# Changing a nanobody against a fungal monooxygenase

The target is an antibiotic biosynthesis monooxygenase from sordariomyceta.

Target sequence: MASTTTTTTTTKSGEPERALPNFYQMPGSATVFLEEAKVDVHAITIINTFVLKSSNEAELFLENWQRDSDFMRKQYGMLSTQLHRALGEASNMFVNVTQWESTKAFREAFHNPEFQMHLKNFPAGTHVYPVLLKKIAMPNACTA

Starting nanobody, numbered sequentially like the target: EVQLVESGGGLVQAGGSLRLSCVASGITLGGNFVAWYRQPPGNERDWVATILLRVTDDADSVKGRFTVSRDNAKNTLYLQMNSLEPEDTATYYCWDLNNAIWGQGTLVTVSS

Predicted starting complex, target first:
Amino acid sequence: MASTTTTTTTTKSGEPERALPNFYQMPGSATVFLEEAKVDVHAITIINTFVLKSSNEAELFLENWQRDSDFMRKQYGMLSTQLHRALGEASNMFVNVTQWESTKAFREAFHNPEFQMHLKNFPAGTHVYPVLLKKIAMPNACTA
Amino acid sequence: EVQLVESGGGLVQAGGSLRLSCVASGITLGGNFVAWYRQPPGNERDWVATILLRVTDDADSVKGRFTVSRDNAKNTLYLQMNSLEPEDTATYYCWDLNNAIWGQGTLVTVSS
């Protein structure tokens, strides 16, 4: 029987190691983000907080994000994206704030095999804390 | 050597059941994200079911009929397929996103 052998992660060549980020539930959220995506909710914000192993990975992160963002912006229901870097010298934290038409649109994009292949390009040791949000209208403070 | 090997495919009549297995060797099956995809003849690979952080999700086309699970002691991902329909005919692949590897596939043929 033929075996499929793929992926080798190596640090011996001196090239930056790339991998899937480790997903974590954001403290304070009720469930893992994938559970929330099962419920059809419109006009959502998705925030991904990325924490890199160190600031040394920031250039690799940004290079990969730029390439991946072209794919992301083409997904149905993806309305906007804005990447932020935490203030402070040599910060290793980035926050991506995206607007999506619906959780359904996000769920369909997330499970697309082509989308899945983009997830493996983060610098090794990257942590991500996804959270799905909807706007809350508060009288005299903010609108939804 | 890192690999995923699917098994359990075969020919089954509509309404029947199969259980697919995906055994990881050379690595521990990923803890964050493992999934099943399928490729029907002449079509693109479609998502079937995912486990992410112990939460499962499955495609609408298989909801209620297929169940994804894992057995960490055996380093194995499973897909229990019930109430099979001819439209479920496809090569089924497991995917370990943490290790970024695909299995070679196992063919499921559902006859009417």

Every structure and binding outcome described here comes from computational prediction, not measurement.

## CDR2 and the helix around target Leu34

The first design changes binder valine 55 to aspartate in CDR2 and asparagine 98 to glutamine in CDR3. The modelled interaction gets stronger, making this the running best. Val55 rests against target Val32 and Glu35, whereas Asp55 hydrogen-bonds to the backbone of target Val32, Phe33 and Leu34. Aspartate suits the exposed amides at a helix's start, although here it sits near the like-charged Glu35. Binder Asn98 only grazes target Leu20, while Gln98 makes a backbone hydrogen bond to target Lys120. Either change could supply the gain.

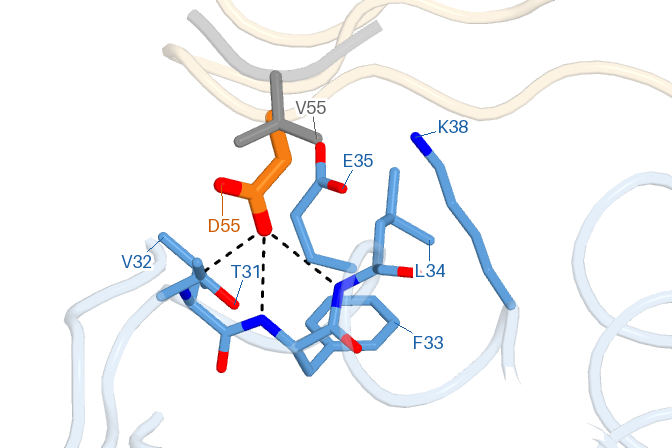
Valine 55 to aspartate beside target Val32, Phe33, Leu34 and Glu35, with the old side chain gray, the new one orange and target residues blue. Dashes in these pictures mark polar contacts in a single prediction; some don't hold up in repeat predictions, and the text doesn't count them.

Changing binder aspartate 58 to leucine makes predicted affinity much lower. Its backbone hydrogen bond to target Arg107 survives, but binder Arg54 loses its bond to target Gln25, and Asp55 its bonds to target Val32 and Phe33. The harm may therefore be indirect, through the shape of CDR2. Asp58 stays.

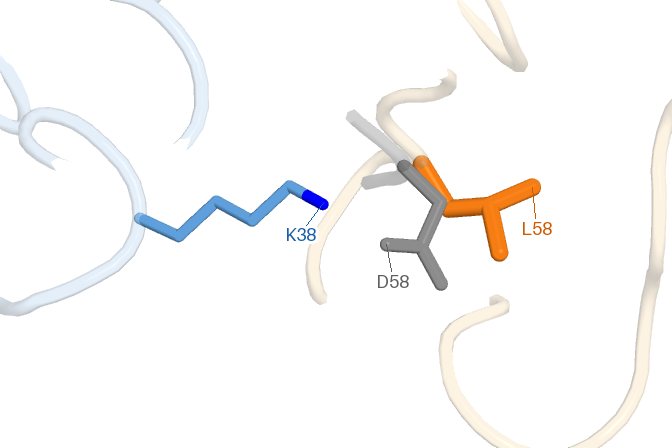
Aspartate 58 to leucine, near target Lys38.

Next, binder aspartate 55 goes to phenylalanine and aspartate 57 to threonine. The pair is predicted to be very damaging and is dropped. In the running best, Asp57 forms a salt bridge with target Arg107 and a hydrogen bond with target His111. Threonine lacks the charge, and a phenyl ring cannot replace Asp55's hydrogen bonds, but the variant has no reliable placement to confirm either explanation.

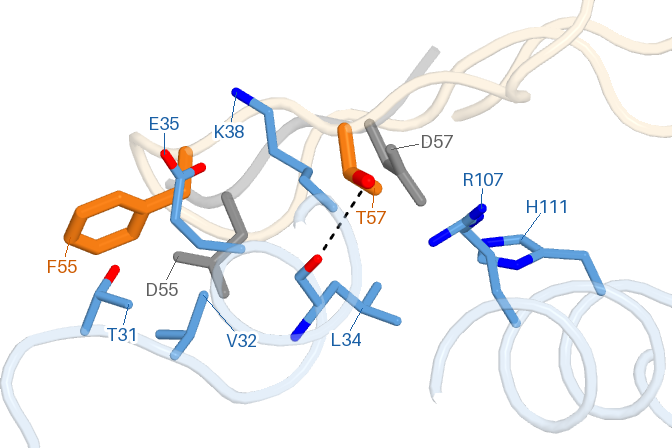
Aspartate 55 to phenylalanine and aspartate 57 to threonine, with target Val32, Leu34, Arg107 and His111.

With binder leucine 52 changed to tryptophan and aspartate 57 to glutamate, the modelled interaction gets much weaker. Trp52 touches target Phe23, Phe33 and Leu34, as leucine does. Glu57 keeps the salt bridge to target Arg107 but leaves Leu34 and His111, and the binder shifts. Either larger side chain might force that movement, and the running best stands.

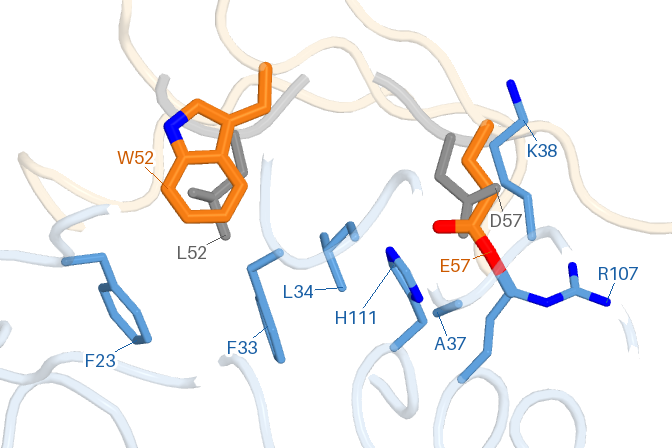
Leucine 52 to tryptophan and aspartate 57 to glutamate, among target Phe23, Phe33, Leu34, Arg107 and His111.

## CDR2 together with the CDR3 patch

Binder leucine 52 to glutamate, paired with leucine 97 to glutamate, gives far lower predicted affinity. Leu52 occupies a hydrophobic patch, and Leu97 in CDR3 lies against target Leu20, Gln116, Met117 and Lys120. The variant's position is uncertain, but burying charges at these sites would plausibly be costly. Both leucines remain.

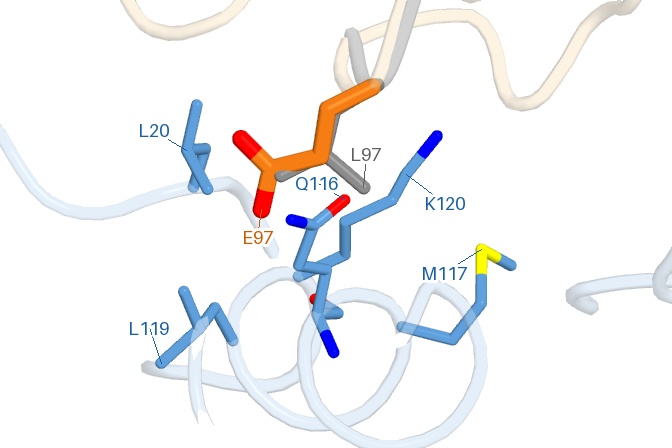
Leucine 97 to glutamate, overlaid on the earlier pose, with target Leu20, Gln116, Met117 and Lys120.

Another design changes binder aspartate 57 to tyrosine and leucine 97 to glutamine. It is predicted to be highly damaging and is set aside. Tyr57 bonds to the backbone of target Glu35 but gives up Arg107 and His111. Gln97 bonds to target Gln116 but leaves Met117 and Lys120. The binder moves, pulling its Leu52 off target Phe23 and Phe33, and the new bonds apparently cannot repay these losses.

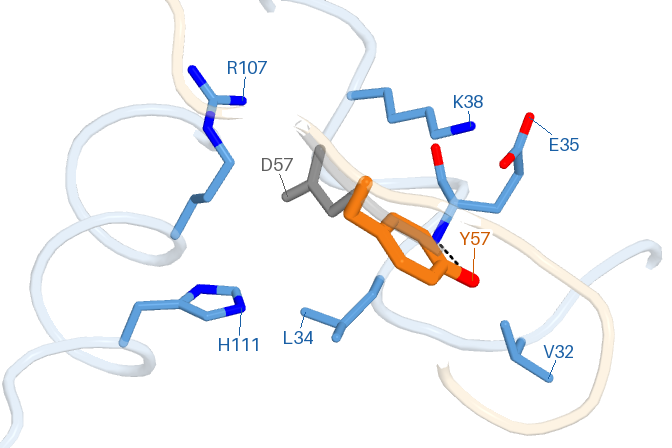
Aspartate 57 to tyrosine, beside target Leu34, Glu35, Lys38, Arg107 and His111.

When binder leucine 52 goes to serine and leucine 97 to asparagine, the modelled interaction gets far weaker, so neither is kept. No dependable binding arrangement emerges. Small polar side chains probably cannot cover the surfaces that the leucines bury, even though they add no charge.

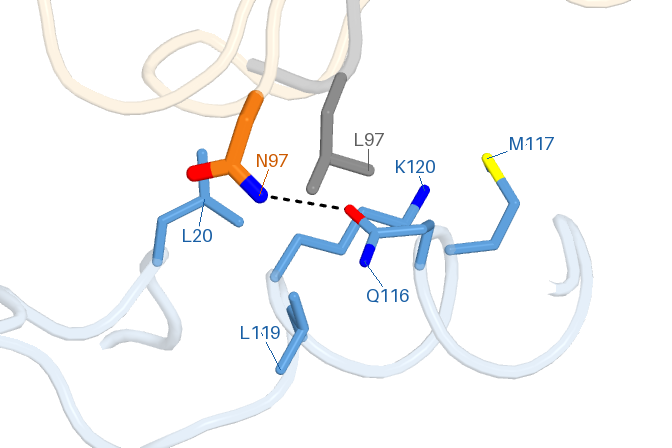
Leucine 97 to asparagine, with target Leu20, Gln116, Met117 and Lys120.

Changing binder leucine 53 to glycine and aspartate 55 back to valine lowers predicted affinity. Gly53 loses leucine's contact with target Phe23, and Val55 touches target Val32 and Glu35 without aspartate's hydrogen bonds. The binder settles differently, perhaps because glycine loosens the loop, though the two effects cannot be separated. The running best is unchanged.

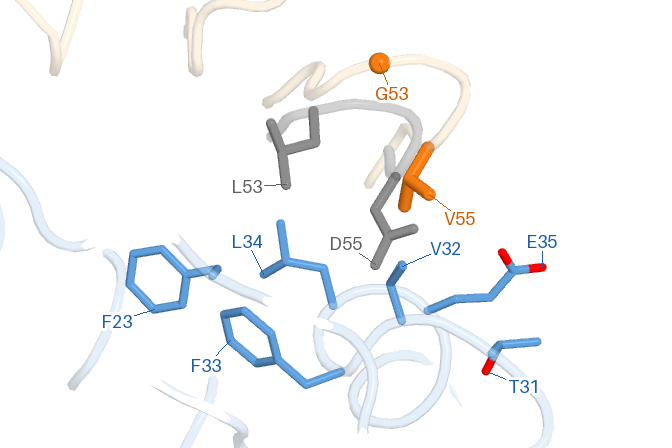
Leucine 53 to glycine and aspartate 55 to valine, near target Phe23, Val32 and Glu35.

## CDR1 and the surface around target Phe110 and His111

Binder phenylalanine 33 to glutamine in CDR1 comes with threonine 56 to tyrosine in CDR2. Together they are predicted to be severely damaging and are discarded. Binder Phe33 lies against target Phe110 and Gln116, whereas Gln33 only brushes target Leu34. Tyr56 keeps a backbone bond to target Lys38 but loses the one to Glu35, and the binder is displaced. Lost nonpolar packing at position 33 is one plausible cause.

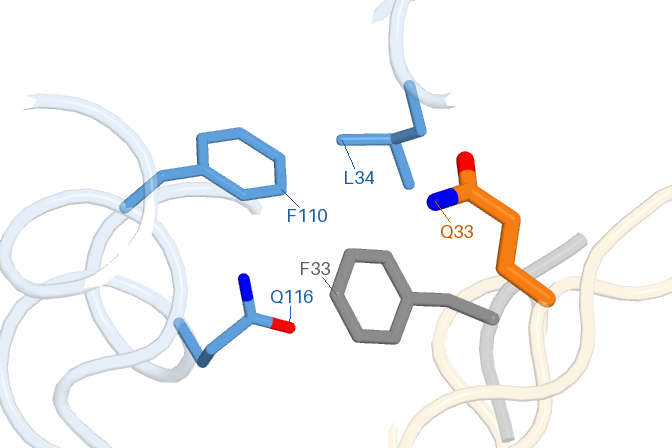
Binder phenylalanine 33 to glutamine, with target Leu34, Phe110 and Gln116.

After binder aspartate 57 changes to valine and alanine 100 to tyrosine, predicted affinity is much lower. Valine cannot form the salt bridge to target Arg107, and tyrosine may crowd the spot where Ala100 in CDR3 meets target Met117. The complex is too uncertain to show either effect, and the pair is dropped.

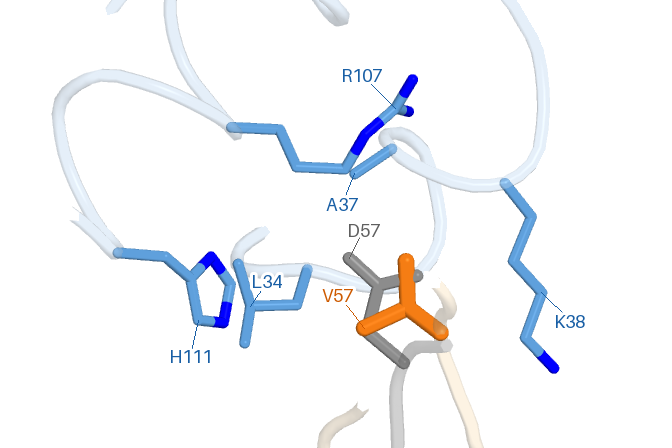
Aspartate 57 to valine, near target Leu34, Lys38, Arg107 and His111.

Binder phenylalanine 33 to leucine, made alone, is predicted to be advantageous and joins the running best. Leucine touches the same target residues, Phe110 and Gln116, so the contacts do not explain the gain. A smaller side chain that is still hydrophobic may simply fit more comfortably.

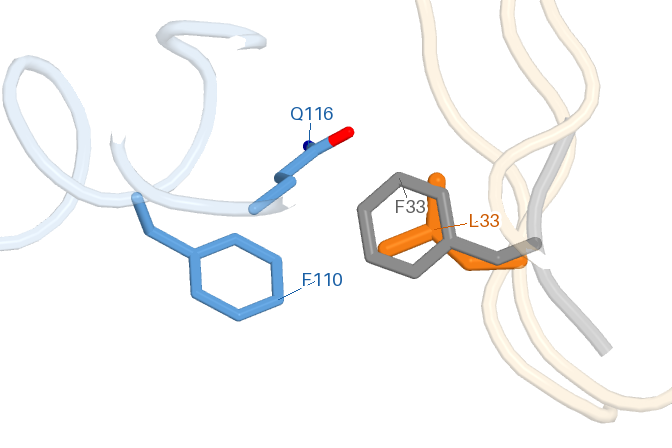
Binder phenylalanine 33 to leucine, against target Phe110 and Gln116.

## The loops facing target Glu35 and Met117

The next design takes binder arginine 54 to phenylalanine and leucine 97 to tyrosine. The modelled interaction gets much weaker, and neither change is retained. Phenylalanine cannot reproduce arginine's hydrogen bond to target Gln25, and tyrosine may be too bulky beside target Gln116 and Met117. Without a trustworthy placement, both remain inferences.

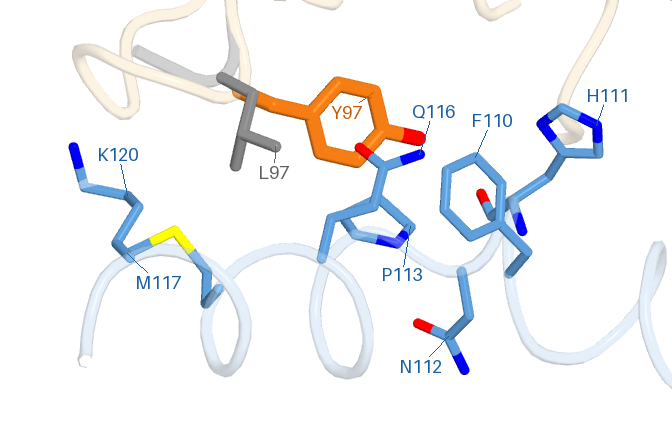
Leucine 97 to tyrosine, superimposed on the earlier pose, with target Pro113, Gln116, Met117 and Lys120.

Binder aspartate 55 to tryptophan with asparagine 99 to aspartate gives lower predicted affinity, leaving the running best in place. Trp55 still touches target Val32 and Leu34 but makes none of aspartate's bonds to the backbone. Asn99 only skims target Lys120, and Asp99 has no consistent partner, so the clearer loss of contact is at position 55.

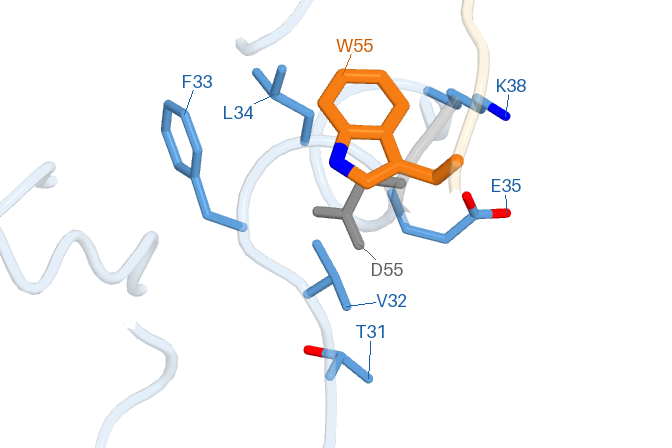
Aspartate 55 to tryptophan, beside target Val32, Phe33, Leu34 and Glu35.

Changing binder threonine 56 to serine and tryptophan 95 to arginine is predicted to be very damaging. Thr56 bonds to target Glu35 and Lys38, while Trp95 in CDR3 covers target Pro113 and Met117 and bonds to Gln116. Arginine is probably a poor substitute for that broad ring, although the variant cannot be placed with confidence and serine may contribute. Both changes are dropped.

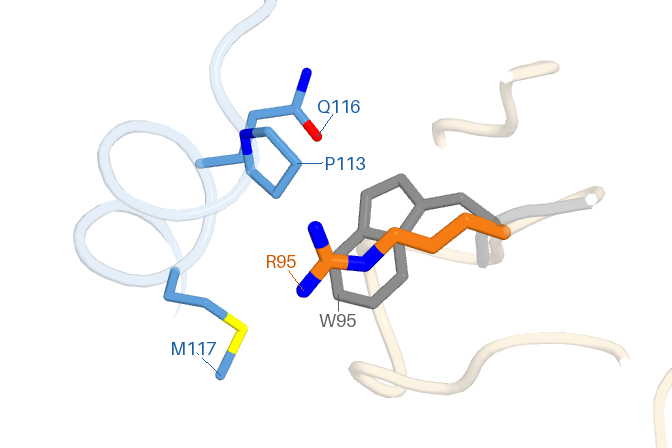
Tryptophan 95 to arginine, laid over the earlier pose, with target Pro113, Gln116 and Met117.

## The target's phenylalanine cluster and Arg107

With binder leucine 52 changed to tryptophan and aspartate 55 to valine, the modelled interaction gets stronger, and this becomes the running best. Leu52 at this stage touches target Phe23 and Phe33; Trp52 also reaches Leu34 and Phe110. Val55 lies on target Leu34 and Glu35 without aspartate's hydrogen bonds, and binder Gln98 picks up target Leu20. Fuller hydrophobic packing may outweigh the lost bonds. Each change appears in a weaker design above, so the accompanying residues evidently matter.

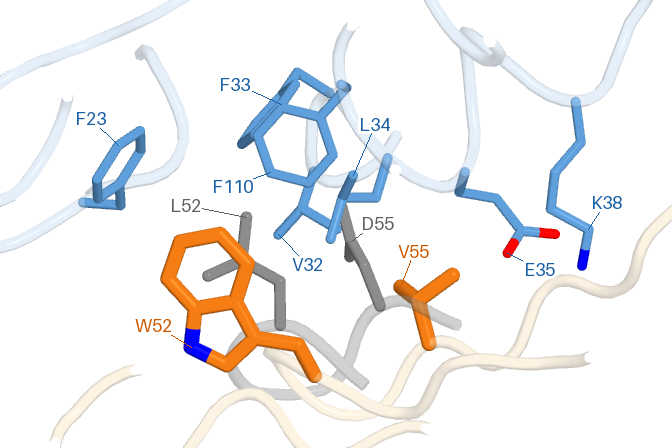
Leucine 52 to tryptophan and aspartate 55 to valine, among target Phe23, Phe33, Leu34, Glu35 and Phe110.

Binder leucine 33 to tyrosine plus leucine 53 to arginine makes predicted affinity lower, and neither is kept. Tyr33 leaves target Phe110 and bonds to target His111, which loses its bond to binder Thr50. Arg53 replaces leucine's glancing contacts with a bond to the backbone of target Phe23. The new polar contacts seem not to offset what they displace.

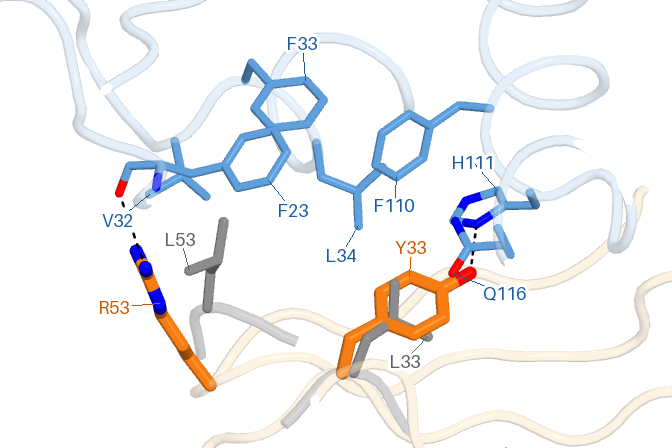
Leucine 33 to tyrosine and leucine 53 to arginine, with target Phe23, Phe110, His111 and Gln116.

Changing binder aspartate 57 to phenylalanine and aspartate 58 to glutamate is predicted to be strongly damaging, so the running best holds. Phe57 spreads across target Leu34, Ala37, Lys38, Arg107 and His111 but forms no salt bridge, and Glu58 loses the backbone bond to target Arg107. Broader packing apparently cannot replace these polar links.

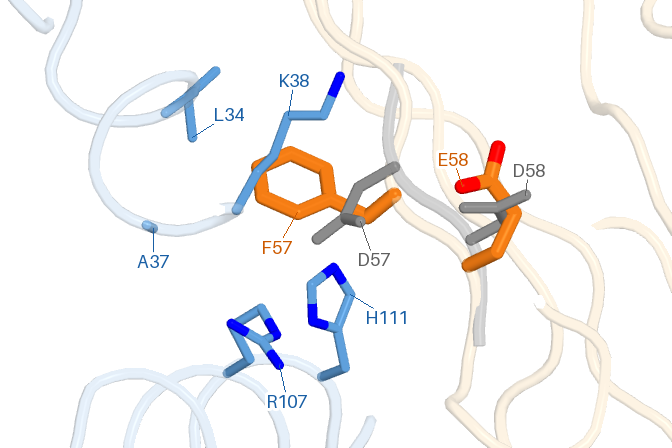
Aspartate 57 to phenylalanine and aspartate 58 to glutamate, near target Leu34, Lys38, Arg107 and His111.

## The whole interface

The best design overall carries phenylalanine 33 to leucine, leucine 52 to tryptophan and asparagine 98 to glutamine, with position 55 back at valine. Its predicted affinity is much higher than the starting nanobody's, and its interface is modelled with confidence.

Final sequence: EVQLVESGGGLVQAGGSLRLSCVASGITLGGNLVAWYRQPPGNERDWVATIWLRVTDDADSVKGRFTVSRDNAKNTLYLQMNSLEPEDTATYYCWDLQNAIWGQGTLVTVSS

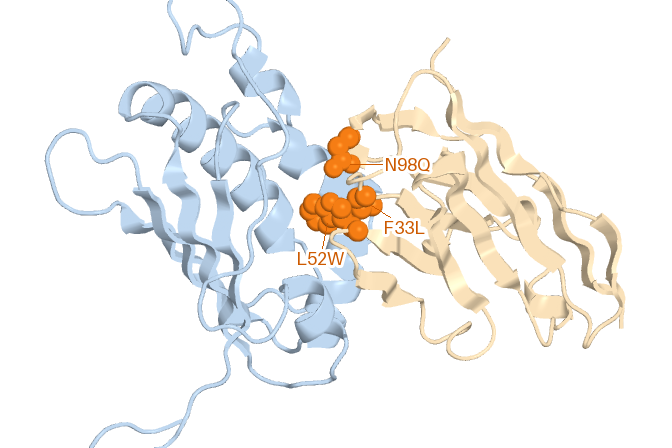
The final complex, with the target pale blue, the binder pale orange and side chains that differ from the start as orange spheres.

The predictions favor hydrophobic side chains on the target's nonpolar patches. Binder Leu33 meets target Phe110, Trp52 covers the target's phenylalanine cluster, and Trp95 and Leu97 lie around target Met117. Of the retained changes, only Leu33 shows its benefit in isolation.

They also favor keeping the surrounding polar contacts. Binder Asp57, Asp58 and Asp60 engage target Arg107, binder Tyr37 and Thr50 bond to target His111, and binder Gln98 makes a backbone bond to target Lys120. A short acid looks best at 57, since every design replacing it fares far worse, though always alongside a second change. Position 55 accepts aspartate or valine, depending on context.

The predictions disfavor leucine at binder position 58. On the less direct evidence of paired changes, they also argue against small polar or charged residues at 52 and 97, aromatic rings at 55 and 97, glutamine or tyrosine at 33, and arginine at 95.